The target is a bacterial HTH-like domain-containing protein.

Target sequence: MKHYQEIFSKIKAAIANAPRNQATAEMHLQMIKYADQLEHITAKEFCEGTDLKASFGTEFSKMRNISARLKAAGLDVAKI

Starting minibinder sequence: SNVTPAEMKKILEAELAKVGKRLGAEELAAQDTKNGVVDLFVDYYKDVGSPRLAVQVLRLILEEYFKNQ

Folding the sequences together gives this model.
């Protein structure tokens, strides 16, 4: 477990600090931002590590796919 | 109720143009037919119903991207 726990903690903090009407959007942003660094993490492991409901695993999978397509379009997701 | 994919596309195009103008990056909207970001977001958010989440995520991505240039 390299720095996955550090990434999960950062994601949890970002969601917790977001305005309440922006919490879901912040969750999507964090999933997109860290998708590359979490490439080998399963949706189940992601939800467990970030204390999100297991039902958000589908969103993690979608946001990881979005992150890959943003990169293919030339957006450097590392700058998010 | 829910917007159509075509309506969502128009809403997201307007948001991209608005954010691009605010950030001094107006070429984002002009180049989006090449980059495909709006169509990507329509594909992934059309089933959510409301465009609000898609608009919020698009705005947050662009704001963070240009903040970190």

All structures and binding outcomes described here are computed predictions, and none has been measured.

What does L40I do to the starting design, whose Leu40, in helix 3, rests against the target's Ile66, Arg69 and Leu70? The substitution is predicted to be advantageous, and this candidate becomes the template, the design on which further changes are made. Ile40 keeps Arg69 and Leu70, while the binder's Phe41 also reaches Leu70, so the different branching may improve local packing.

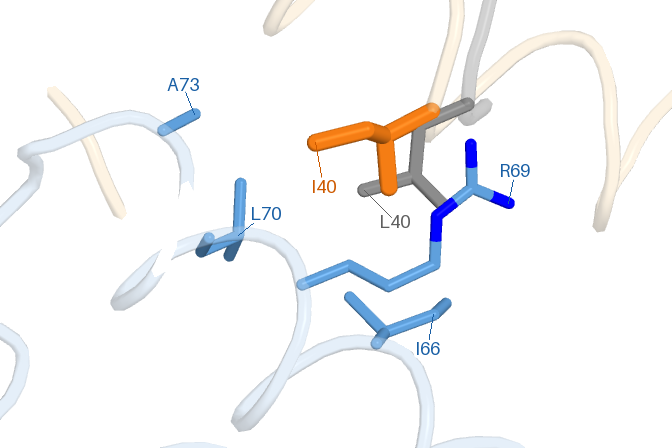
L40I, with the old side chain gray, the new one orange, and target Ile66, Arg69, Leu70 and Ala73 blue. Throughout, dashed lines are the polar contacts of just the one model drawn; some don't hold up in repeat predictions, and the text doesn't count them.

How does L53Q fare in helix 4, where the binder's Leu53 lies against target Thr24, Ala25 and His28? It is predicted to be severely damaging, so the template stands. Gln53 only grazes Thr24 and His28, and the binder's Gln56 loses Ala25, suggesting that glutamine unsettles the neighboring packing too.

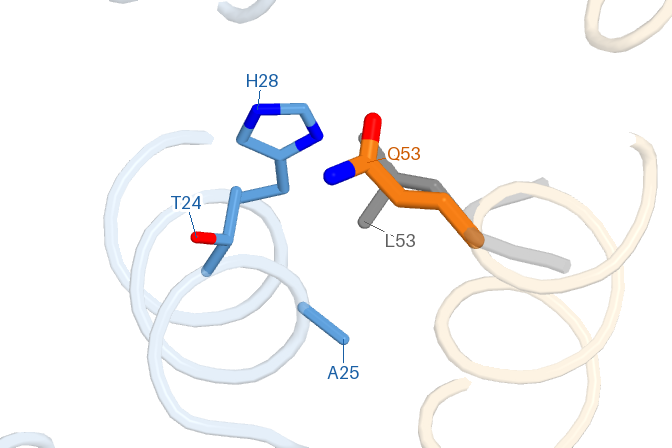
L53Q beside target Thr24, Ala25 and His28.

In helix 2, binder Asn35 touches target Ala73 and hydrogen-bonds to its backbone, so what follows from N35I? The change is predicted to be damaging and is dropped. Ile35 still touches Ala73, but its side chain cannot form the hydrogen bond, a likely source of the cost.

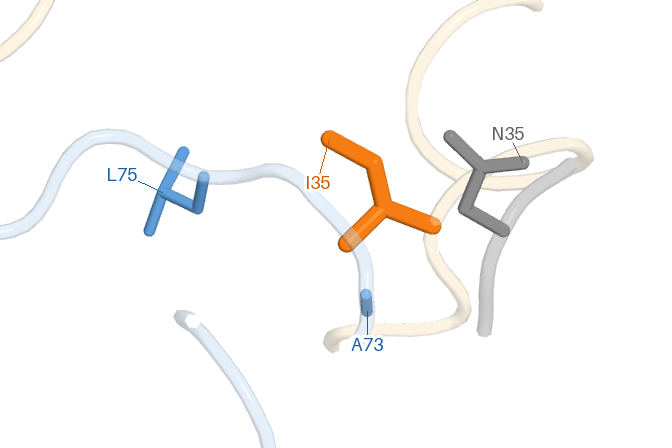
N35I near target Ala73 and Leu75.

What happens when V57L enlarges a helix 4 residue that contacts target Ala25 and His28? This candidate is predicted to be advantageous and becomes the template. Leu57 meets His28 and Leu29 of the target, and binder Tyr44 gains a hydrogen bond to His28 while losing some packing. The longer side chain probably fills the space better.

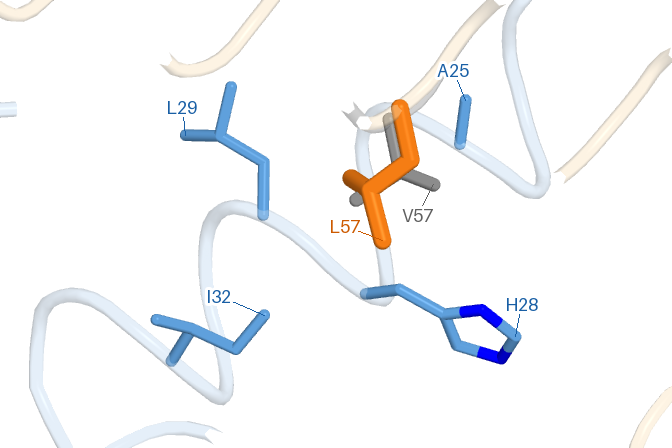
V57L among target Ala25, His28, Leu29 and Ile32.

With binder Ile40 now against target Ile66, Arg69 and Leu70, what does I40R bring? It is predicted to be damaging, and isoleucine stays. Arg40 trades Ile66 for target Ala73 and puts a positive charge close to Arg69, which probably repels it.

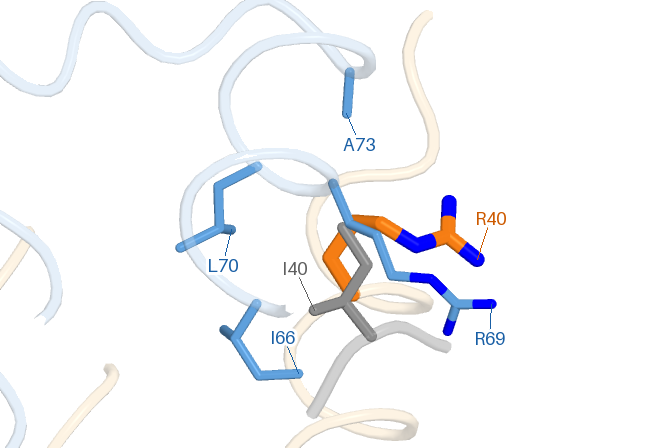
I40R with target Ile66, Arg69, Leu70 and Ala73.

What comes of D32L in helix 2, where binder Asp32 has no lasting contact with the target? The substitution is predicted to be advantageous and joins the template. Leu32 settles against target Leu75, as does binder Ile61, and binder Tyr65 gains a hydrogen bond to the backbone of target Gly74. Leucine seems to extend the nonpolar interface in a way aspartate cannot.

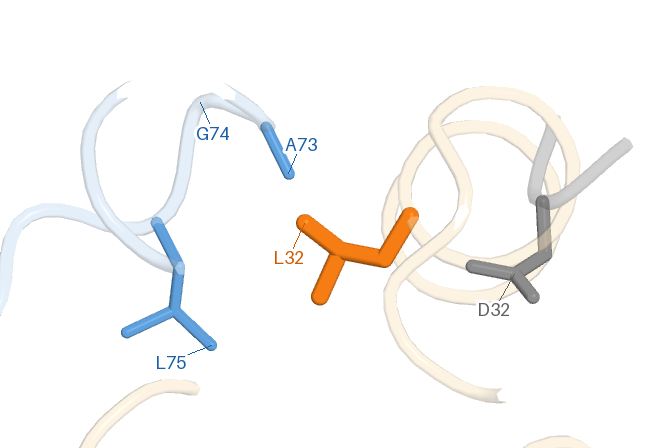
D32L near target Ala73, Gly74 and Leu75, with the old binder overlaid on the new pose.

Binder Val48, in helix 3, also lacks a regular partner on the target, so how does V48I turn out? It is predicted to be tolerated, with no gain, and is not adopted. Ile48 just brushes target His28 and Lys62, probably too lightly to matter.

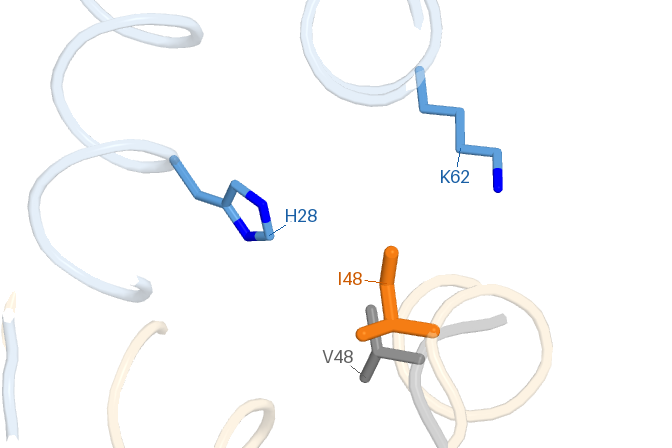
V48I beside target His28 and Lys62.

What if I40Y puts an aromatic ring where isoleucine meets target Ile66, Arg69 and Leu70? This is predicted to be severely damaging, leaving the template unchanged. Tyr40 exchanges Leu70 for target Asn65, and the binder loses hydrogen bonds from Asn35 and Tyr44 and a salt bridge from Asp43. The ring appears too bulky to fit without shifting its surroundings.

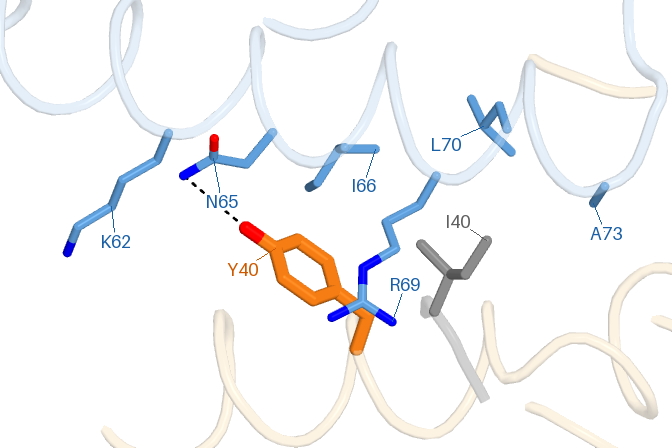
I40Y among target Asn65, Ile66, Arg69 and Leu70.

How does the design respond to V37E, given that its Val37, in helix 3, leans on target Leu70? The candidate is set aside, as the change is predicted to be damaging. Glu37 touches target Ala73 instead, while binder Asn35 loses Ala73 and binder Leu32 loses target Leu75. A charged group likely suits this nonpolar patch poorly.

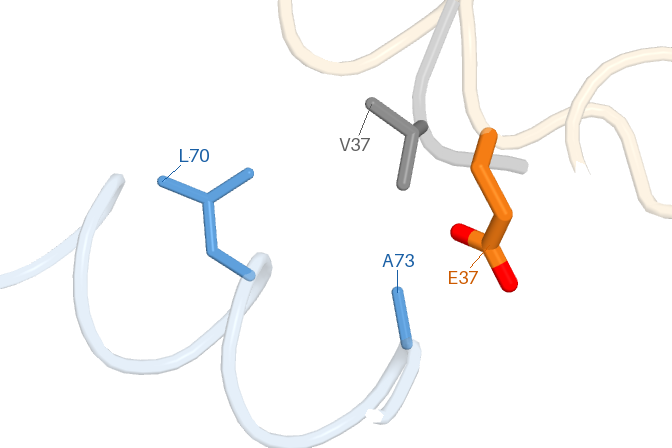
V37E near target Leu70 and Ala73.

What is the effect of D43Q, which replaces a helix 3 aspartate salt-bridged to target Arg69? It is predicted to be tolerated, and the template keeps Asp43. Gln43 hydrogen-bonds to Arg69 and lies against it and target Ile66, which may make up for the missing charge pair.

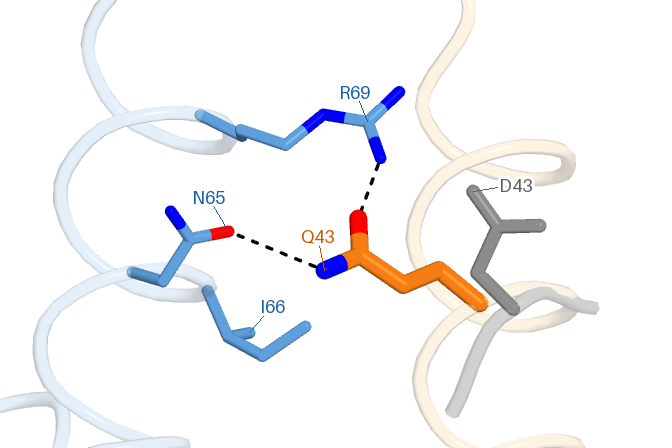
D43Q with target Asn65, Ile66 and Arg69.

Binder Arg52, in helix 4, hydrogen-bonds to the backbone of target Asn21, so what does R52P do? Proline is predicted to be damaging and is not kept. It finds no stable target contact, and the binder's Tyr44 hydrogen bond and Asp47 salt bridge also disappear. The lost bond to Asn21 and proline's constrained backbone may both contribute.

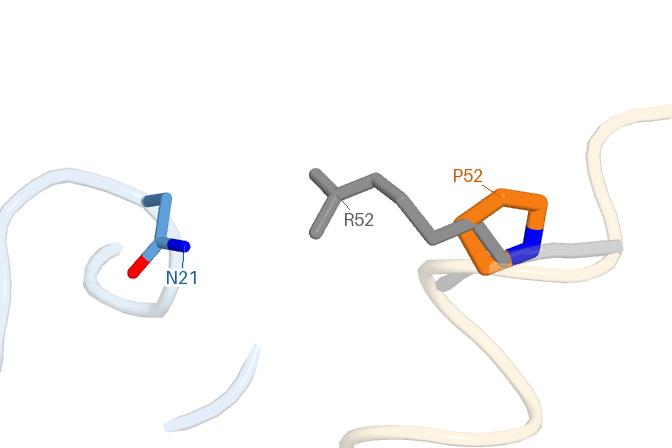
R52P beside target Asn21.

Does D39Q matter in helix 3, where binder Asp39 only skims target Arg69? The swap is predicted to be tolerated, and the template stays as it is. Gln39 touches Arg69 just as lightly, suggesting that the charge here contributes little.

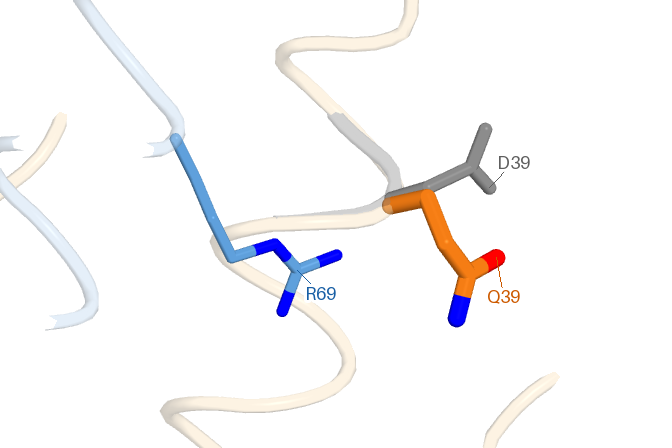
D39Q beside target Arg69.

What results when L60K places a charge in helix 4, where leucine contacts target Gln22 and Ala25? Lysine is predicted to be tolerated but does not displace Leu60 from the template. Lys60 lies along target Ala25 and Leu29, hydrogen-bonds to Gln22 and forms a salt bridge with target Glu26. Those polar gains may only balance the cost of drawing a charge out of water.

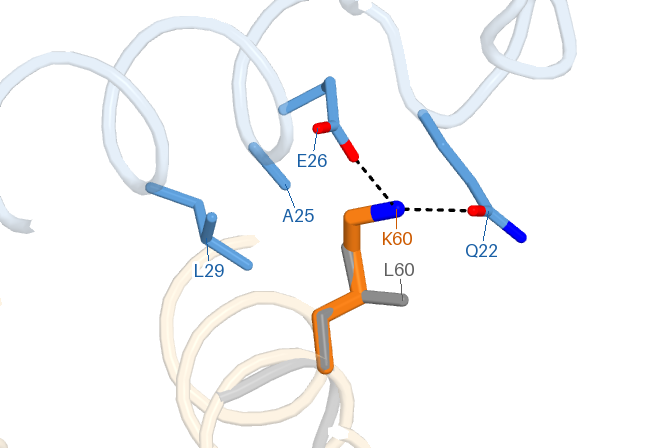
L60K among target Gln22, Ala25, Glu26 and Leu29.

How about Q56L, at a helix 4 glutamine that touches target Gln22 and Ala25 and hydrogen-bonds to the backbone of target Asn21? It is predicted to be tolerated and is not carried forward. Leu56 loses the bond but keeps both packing partners, which is apparently enough.

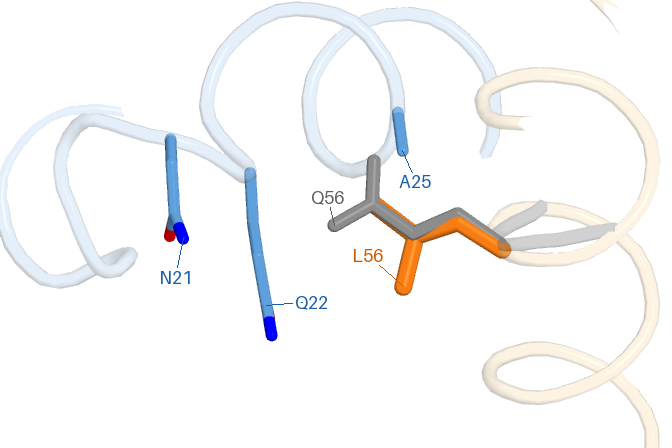
Q56L with target Asn21, Gln22 and Ala25.

In helix 3, binder Asp47 forms a salt bridge with target Lys62, so where does D47Q leave the design? It stays about level: the substitution is predicted to be tolerated, and the template is retained. Gln47 makes only glancing contact with target Lys62 and Met63, so the bridge seems dispensable.

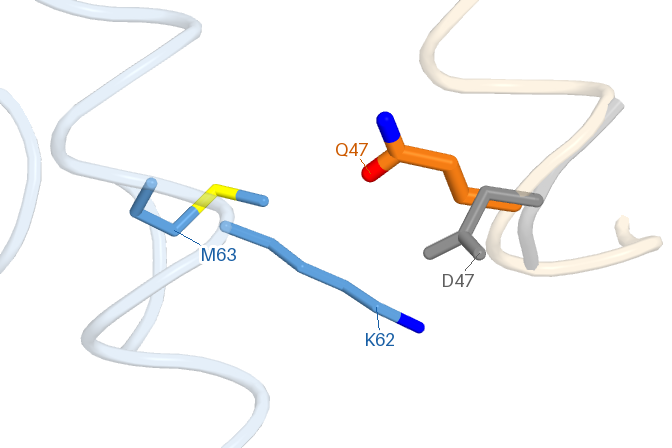
D47Q near target Lys62 and Met63.

What does I40T change by setting a smaller, polar residue in place of the isoleucine against target Ile66, Arg69 and Leu70? It is predicted to be damaging, so Ile40 remains. Thr40 hydrogen-bonds to Arg69 but loses Ile66 and Leu70. Threonine branches as isoleucine does, which suggests that the site also needs nonpolar bulk.

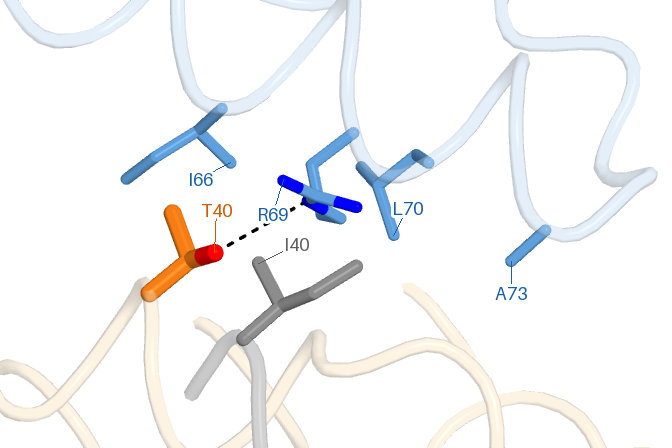
I40T with target Ile66, Arg69, Leu70 and Ala73.

How does I61V affect helix 4, where binder Ile61 sits against target Leu29, Leu75 and Ile80? Valine is predicted to be tolerated, though the template keeps isoleucine. Val61 reaches the same partners, which probably explains why little changes.

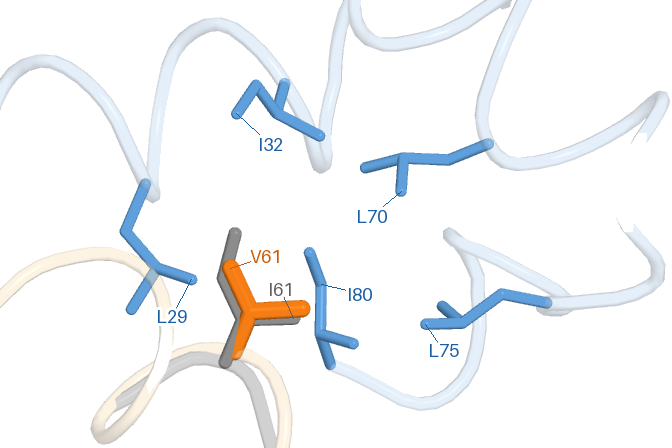
I61V among target Leu29, Leu75 and Ile80.

What follows from L53R, with binder Leu53 now resting on target Thr24 and Ala25? The substitution is predicted to be tolerated, and the template is unchanged. Arg53 scarcely reaches Thr24, and binder Arg52 loses its bond to target Asn21. The contacts do not explain why arginine passes here when glutamine fares so poorly on an earlier template.

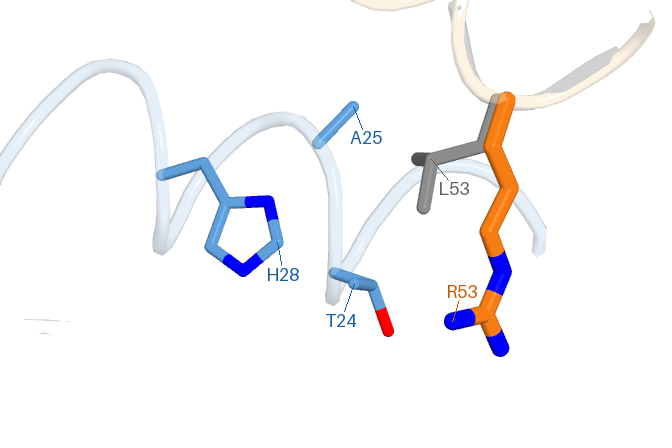
L53R beside target Thr24, Ala25 and His28.

The best design overall carries D32L+L40I+V57L, a combination predicted to be highly advantageous relative to the start, and its interface is modelled with confidence.

Final sequence: SNVTPAEMKKILEAELAKVGKRLGAEELAAQLTKNGVVDIFVDYYKDVGSPRLAVQLLRLILEEYFKNQ

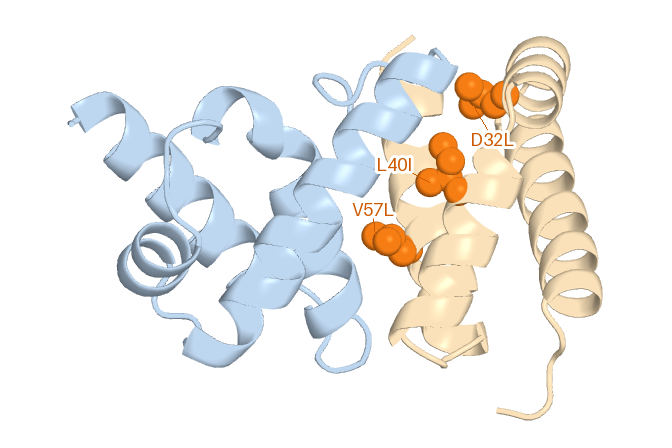
The final complex, with the target pale blue, the binder pale orange and the side chains of D32L+L40I+V57L as orange spheres.

Against this target, the predictions favor well-fitted nonpolar side chains on the binder: Leu32 against target Leu75, Val37 against target Leu70, Ile40 against target Ile66, Arg69 and Leu70, and Leu57 against target Ala25, His28 and Leu29. They also favor keeping binder Asn35 and Arg52, which hydrogen-bond to the target's backbone. Binder position 61 accepts isoleucine or valine, and positions 39, 43, 47, 48, 56 and 60 each tolerate the alternative tried, even where a salt bridge is lost.

The predictions argue against arginine, tyrosine or threonine at binder position 40, glutamate at 37, isoleucine at 35 and proline at 52. At binder position 53, they allow leucine or arginine and strongly disfavor glutamine.